Scientist: The target is an EthD domain-containing protein from Serpula lacrymans var. lacrymans: MALRTDRVRIVALFKKKDGISKEDFDKFWLDDHSKLFNSLPVVKKNILKYEQAHANPVVSQAIGEAGLNVSPWDAMAVFEAATFEALTEVFTDEEYRRVVAAEELKCLPRTLLPSLITRRP

The starting design is a 72-residue minibinder: GEEEEDRPIVLIFTFEDDSEIRIYVWAESPEELEKYYDKFAKKITKLKGKKIKPTFSPEMSPEEVLEELDNL

Backbone model:
């Protein structure tokens, strides 16, 4: 079967911030963040598909076949775009950084942008 | 690096029948991530018709995954 080459798809995995309840995190992630993220012009232009999941069998299944550990993650986000450039334009966008990333820090220990481009040396 | 997936990015390679291959990657930049994606895609395309496991261990480095693909 042929590999699709007309799009790229990635998943970001993250844990909720300490000190916030699961219920508050799930409400933020499902309601507030998704609405804010999808409202951005760069997202509407460049993202073909955005999906999210909360700590549940879906997240565990997505990672569990990797083998040894049940996933420690509280949520995941799936991003699909036509090219990696289209995808990275979203996360380097000034409005994303000013508005969405700041809201992410209320519920996450770090923003999605640092996850994508920041690594341990 | 076996402990470097604290916040990894998972690359998903989707086939026309909607089946997927998932590979965990740490990358220092979007350019590095795209470079790994391109390398994996080339090797996976060359393996047309062979069975590839749906998920590679998050403990495998991208170089280890490339080597495993070369040995299929």
């Amino acid at each position: 079967m042929a590999l699709r080459t007309d799009r790229v798809r990635i998943v970001a995995l993250f844990k909720k911030k300490d000190g916030i309840s699961k219920e508050d995190f799930d409400k933020f992630w499902l309601d507030d963040h998704s609405k804010l993220f999808n409202s951005l012009p760069v997202v509407k232009k460049n993202i073909l598909k955005y999906e999210q999941a909360h700590a549940n069998p879906v997240v565990s299944q997505a990672i569990g076949e990797a083998g040894l550990n049940v996933s420690p993650w509280d949520a995941m986000a799936v991003f699909e775009a036509a090219t990696f450039e289209a995808l990275t334009e979203v996360f380097t966008d000034e409005e994303y950084r000013r508005v969405v990333a700041a809201e992410e820090l209320k519920c996450l220990p770090r923003t999605l942008l640092p996850s994508l481009i920041t690594r341990r040396p | 690096g076996e402990e470097e997936e604290d916040r990894p990015i998972v690359l998903i390679f989707t086939f026309e029948d909607d089946s997927e291959i998932r590979i965990y990657v740490w990358a220092e930049s979007p350019e590095e991530l795209e470079k790994y994606y391109d390398k994996f895609a080339k090797k996976i395309t060359k393996l047309k018709g062979k069975k590839i496991k749906p998920t590679f261990s998050p403990e495998m480095s991208p170089e280890e995954v490339l080597e495993e693909l070369d040995n299929l």

Where do they meet?

Colleague: All structures and binding outcomes here are computed, not measured. The binder's first strand and adjoining loop pair with the target's backbone at Ala2, Arg4, Arg9 and Val11, while its first helix rests against target Phe84 and Thr88. Each mutant alters the binder and is compared with the baseline, the best design so far.

Scientist: Is asparagine in place of Pro30 tolerated without loss of affinity?

Colleague: Yes, predicted affinity is about unchanged. This helix position keeps touching target Thr88 but loses Ile117, apparently a dispensable contact. The baseline stays.

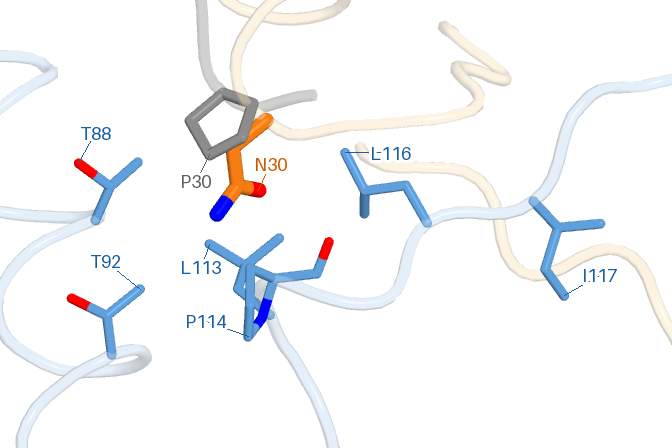
Asparagine replacing Pro30 near target Thr88 and Ile117, with the old side chain gray, the new orange and target residues blue. The close-ups each come from a single predicted structure, whose polar contacts are dashed; only those that persist from model to model count as bonds in the text.

Scientist: True or false: alanine in place of Pro8, in the first strand, would favor binding.

Colleague: True, as modelled. Both pack against target Trp73, but alanine adds a backbone hydrogen bond with target Leu13, probably because it supplies the amide hydrogen proline lacks. Binder Asp6 also gains a backbone bond with target Lys15. This becomes the baseline.

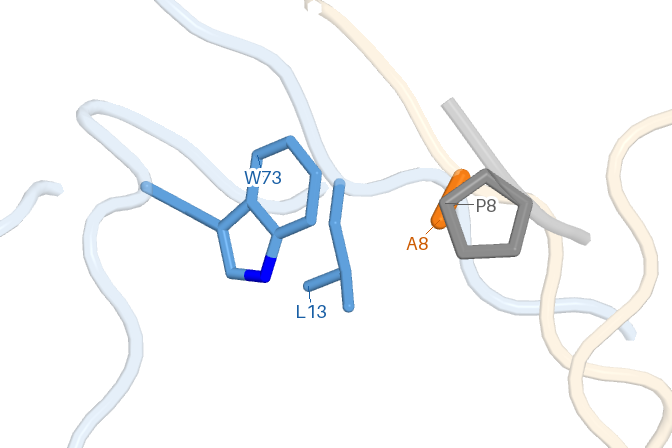
Alanine replacing Pro8 beside target Leu13 and Trp73.

Scientist: Does combining glutamine in place of Arg7, phenylalanine for Leu11, proline for Glu20 and leucine for Tyr37 raise, lower or preserve binding?

Colleague: It lowers predicted binding sharply, and no reliable complex emerges. The originals touch target Phe14, Ile10, Arg9 and Phe84, respectively. Proline may disturb the binder's second strand, but no substitution can be singled out.

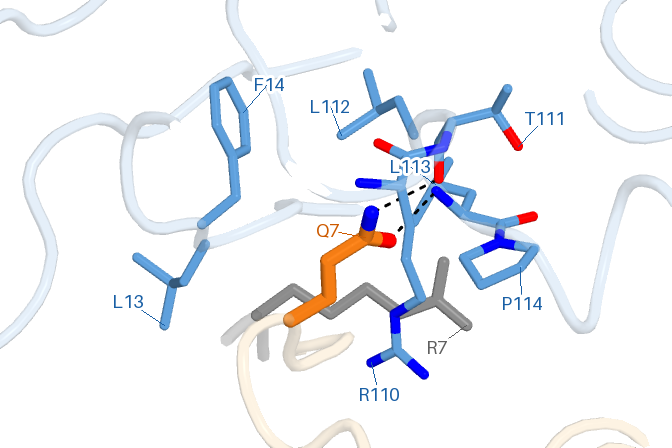
Glutamine replacing Arg7 near target Phe14 and Arg110.

Scientist: What is the net effect of valine in place of Glu59?

Colleague: A large predicted loss. Neither residue makes lasting contact with the target from this loop, and the small contact changes elsewhere don't explain the result.

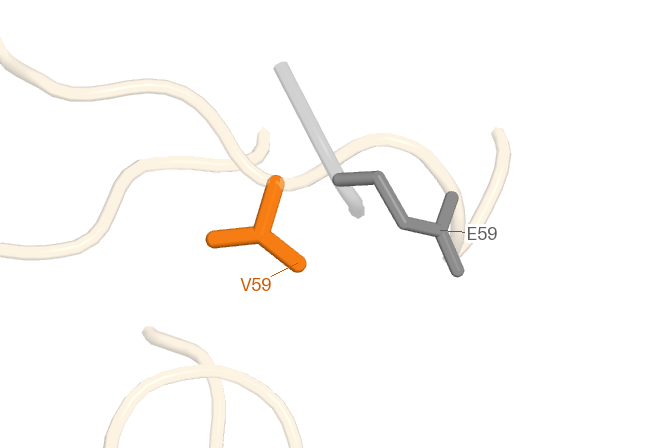
Valine replacing Glu59, with the old binder overlaid on the new pose and no target residue nearby.

Scientist: Is serine in place of Glu4 tolerated?

Colleague: Yes, with expected affinity about level. The binder's opening loop gives up a salt bridge with target Lys15, which seems to contribute little. The baseline keeps glutamate.

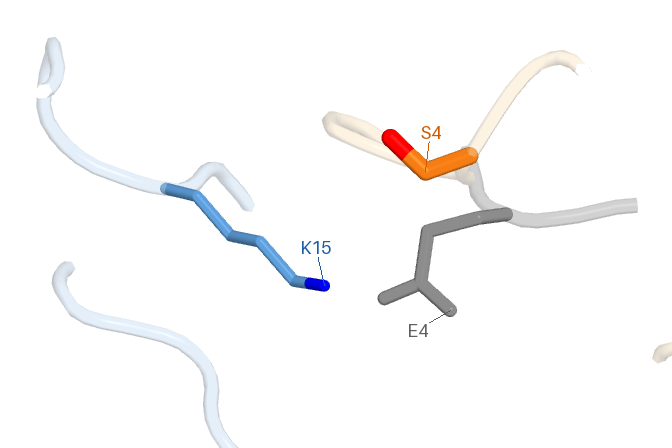
Serine replacing Glu4 near target Lys15.

Scientist: True or false: alanine in place of Arg7, isoleucine for Val10, aspartate for Glu16 and proline for Phe56 would together favor binding.

Colleague: False; the prediction strongly disfavors them. Alanine loses arginine's hydrogen bonds to the target backbone at Thr111 and Leu112. Isoleucine adds packing on target Val11 and Leu13, aspartate keeps the pairing with target Ala2, and position 56 stays off the interface. The responsible change is uncertain.

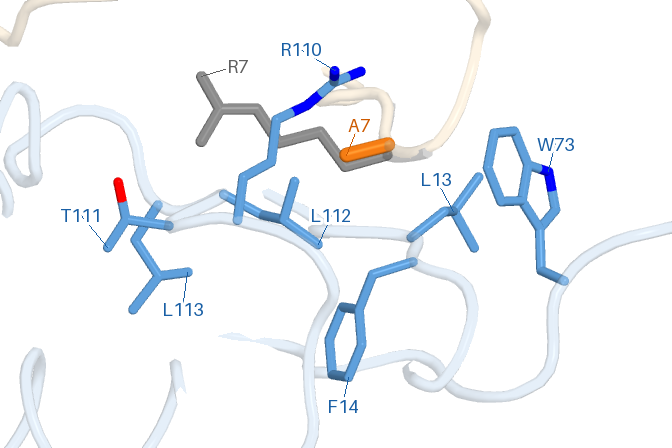
Alanine replacing Arg7 near target Phe14, Thr111 and Leu112.

Scientist: Which way does binding move with phenylalanine in place of Asp6, tyrosine for Phe15, valine for Ser29 and leucine for Glu31?

Colleague: Far downward, in the prediction. Removing the loop aspartate's charge ends its salt bridge with target Arg110, and tyrosine loses the packing on target Ala2. Valine only grazes target Pro114, and leucine finds no partner. The lost bridge is one plausible contributor.

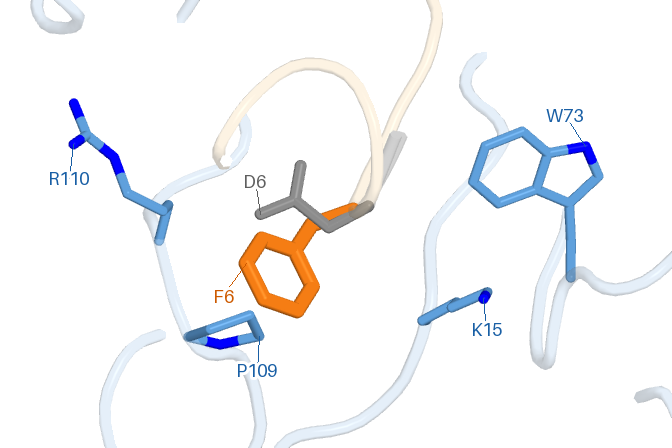
Phenylalanine replacing Asp6 near target Pro109 and Arg110.

Scientist: What is the net effect of arginine in place of Lys48?

Colleague: Essentially none is predicted. Both positively charged side chains merely brush target Met1 from a loop, so lysine stays.

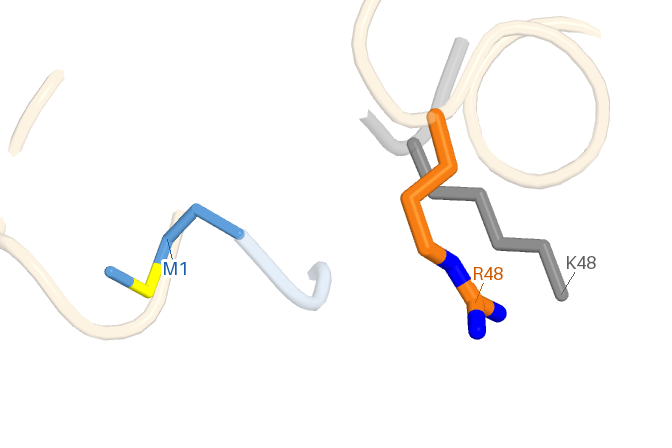
Arginine replacing Lys48 near target Met1, with the old binder overlaid on the new pose.

Scientist: Can the binder tolerate arginine in place of both Glu16 and Glu28, isoleucine for Glu31 and glutamate for Tyr37?

Colleague: No, predicted affinity falls steeply. The pose shifts, and although isoleucine gains packing around target Phe91, position 37 loses target Val8. The new arginines sit near target Arg4 and Arg110, so charge repulsion may contribute.

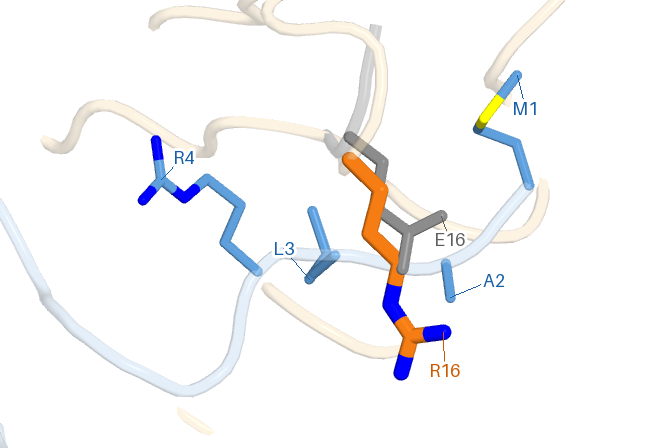
Arginine replacing Glu16 near target Ala2 and Arg4.

Scientist: True or false: asparagine in place of Phe13 would favor binding.

Colleague: False; modelled binding is far worse, with no dependable pose. This first-strand phenylalanine packs against target Leu3. A small polar side chain probably cannot supply that hydrophobic contact, and may also destabilize the binder.

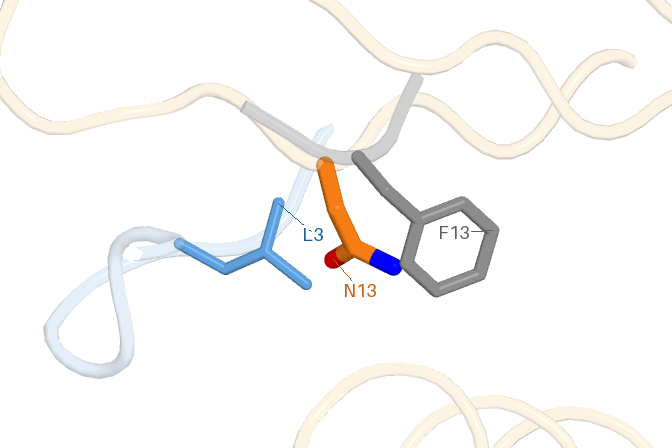
Asparagine replacing Phe13 near target Leu3.

Scientist: Do proline in place of Val10, alanine for Leu11, valine for Phe13 and leucine for Glu31 raise, lower or preserve binding?

Colleague: They greatly lower predicted binding, leaving the pose unresolved. Proline cannot donate a backbone hydrogen bond where valine pairs with target Val11, and the smaller residues at 11 and 13 offer less to target Ile10 and Leu3. Any of these could matter.

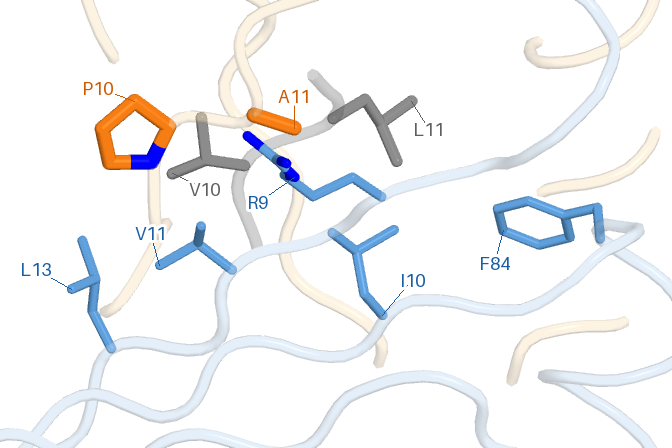
Proline and alanine replacing Val10 and Leu11 near target Ile10 and Val11, overlaid on the earlier pose.

Scientist: What is the net effect of isoleucine in place of Asp17?

Colleague: A large computed loss, again without a trustworthy pose. Aspartate only packs against target Met1, which hardly explains it. Perhaps the loop between the binder's strands needs a residue suited to turns.

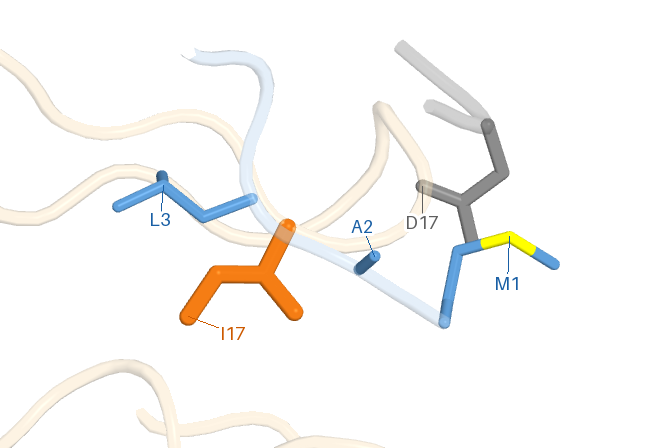
Isoleucine replacing Asp17 near target Met1, overlaid on the earlier pose.

Scientist: Are isoleucine in place of Val10, proline for Ala27, arginine for Glu34 and aspartate for Ser57 tolerated together?

Colleague: Yes, and predicted affinity even improves. Isoleucine keeps the backbone pairing and adds hydrophobic packing on target Val11 and Leu13. The loop proline reaches target Leu113. On the helix, arginine still touches target Phe84, and its reversed charge allows a salt bridge with target Glu85. Aspartate makes no steady contact. No single change can take credit, and all four enter the baseline.

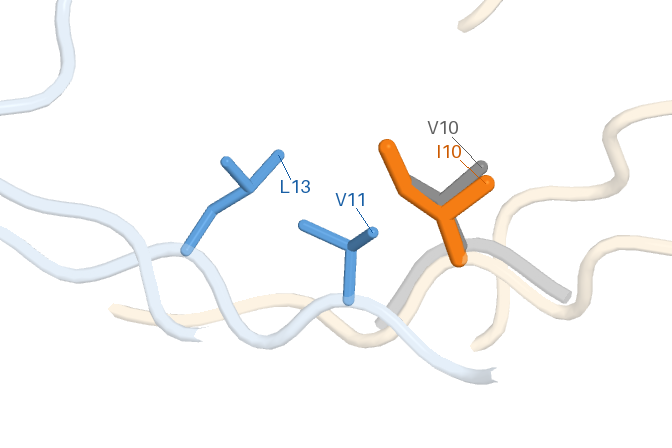
Isoleucine replacing Val10 beside target Val11 and Leu13.

Scientist: True or false: tyrosine in place of Ala8, aspartate for both Glu16 and Glu20, and arginine for Tyr37 would favor binding.

Colleague: False; binding is predicted to suffer badly. Positions 8 and 16 keep their contacts, but the shorter acid at 20 loses its salt bridge with target Arg9, and position 37 loses target Val8. Binder Arg34 also lets go of target Glu85. These losses may add up.

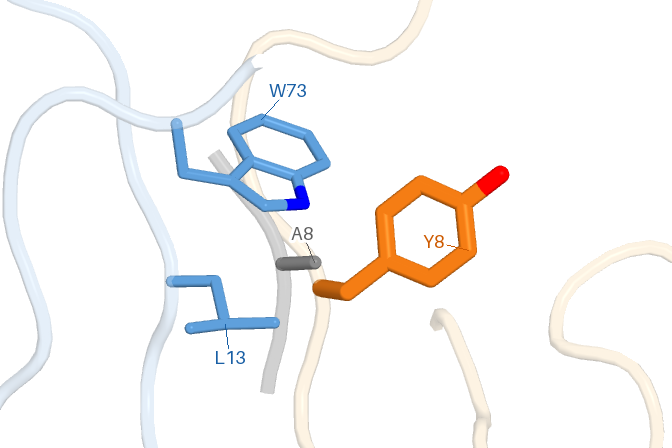
Tyrosine replacing Ala8 beside target Leu13 and Trp73.

Scientist: Does tyrosine in place of Ile10 raise, lower or preserve binding?

Colleague: It lowers predicted binding greatly. Tyrosine keeps isoleucine's contacts and even reaches target Leu68, while binder Pro30 loses target Phe91. The contacts offer no clear explanation, though the ring may fit less well than compact valine or isoleucine.

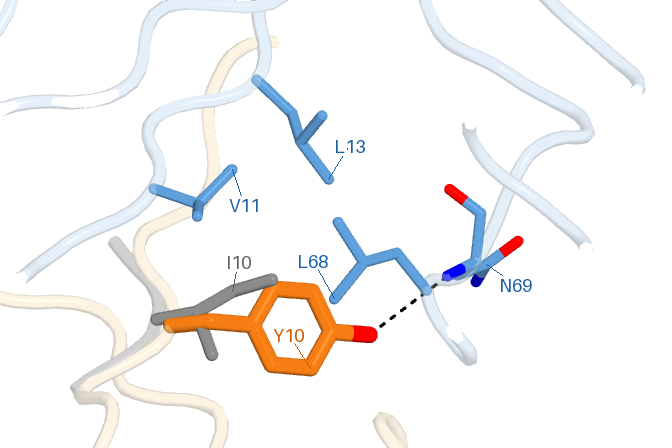
Tyrosine replacing Ile10 near target Val11, Leu13 and Leu68.

Scientist: What is the net effect of lysine in place of both Glu5 and Arg34, serine for Arg7 and valine for Pro30?

Colleague: No real change is predicted, so the baseline holds. Position 5 remains peripheral, lysine at 34 preserves the bridge to target Glu85, and valine packs on target Thr88 and Thr92. Serine loses arginine's hydrogen bonds, so these seem dispensable, at least in this combination.

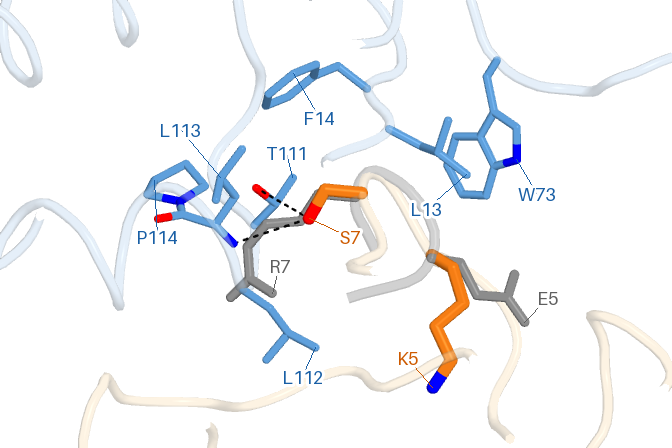
Serine replacing Arg7 and lysine replacing Glu5, with target Phe14, Trp73 and Leu112.

Scientist: Is glutamine in place of Thr14 tolerated?

Colleague: Yes, with modelled affinity much the same. The strand's backbone bond with target Arg4 persists, and added packing there brings no evident benefit. Threonine stays.

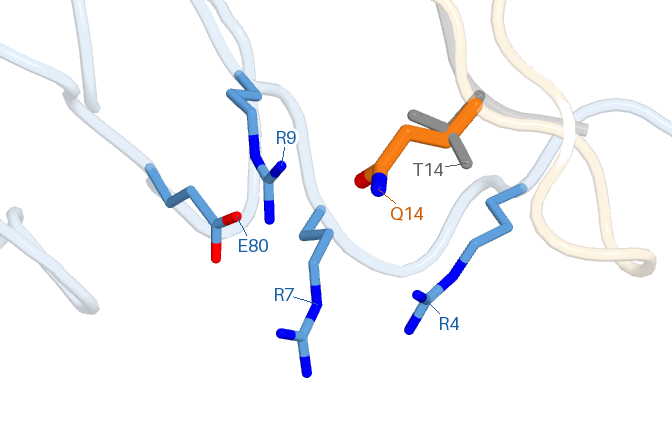
Glutamine replacing Thr14 near target Arg4.

Scientist: True or false: valine in place of Arg7 would favor binding.

Colleague: False; it disfavors predicted binding. Valine loses the packing on target Phe14 and the bonds to target Thr111 and Leu112, and binder Asp6 loses its bridge to target Arg110. Since the serine mutant manages without those bonds, the broken bridge may matter more.

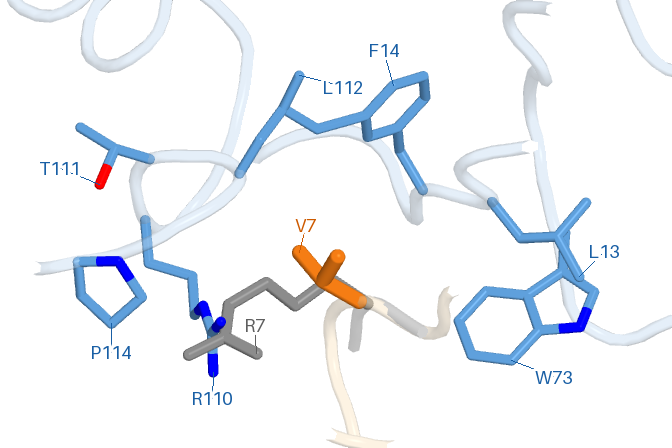
Valine replacing Arg7 near target Phe14, Arg110 and Leu112.

Scientist: Which design is best overall?

Colleague: The one carrying Ala8, Ile10, Pro27, Arg34 and Asp57, predicted to bind better than the start through a confidently modelled interface: GEEEEDRAIILIFTFEDDSEIRIYVWPESPEELRKYYDKFAKKITKLKGKKIKPTFDPEMSPEEVLEELDNL

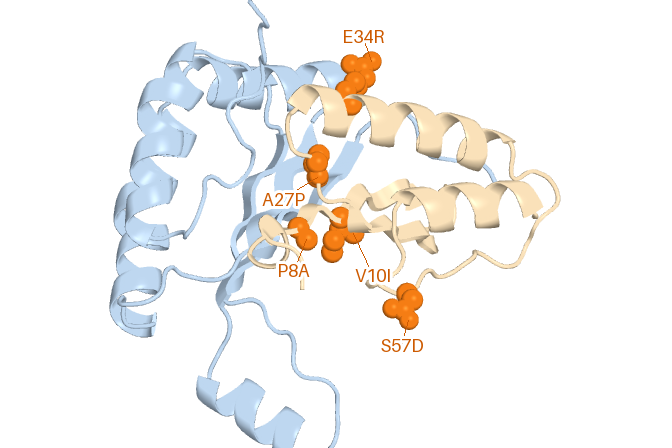
The final complex, with the target pale blue, the binder pale orange and side chains differing from the start as orange spheres.

Scientist: What does this target want from a binder?

Colleague: The predictions favor an unbroken paired backbone from binder positions 6 to 16, with alanine rather than proline at 8. They favor a compact hydrophobic residue at 10 against target Val11 and Leu13, phenylalanine at 13 against target Leu3, and aspartate at 17.

Less certainly, since the evidence comes from combined substitutions, they favor acids at 6 and 20 facing target Arg110 and Arg9, a positive charge at 34 facing target Glu85, proline at 27, and tyrosine at 37 against target Val8 and Phe84. Binder positions 4, 14, 30 and 48 have some latitude.

The substitutions to avoid are proline in the paired strand, tyrosine at 10, asparagine at 13, isoleucine at 17, and valine at 7 or 59, even though that last position lies off the interface.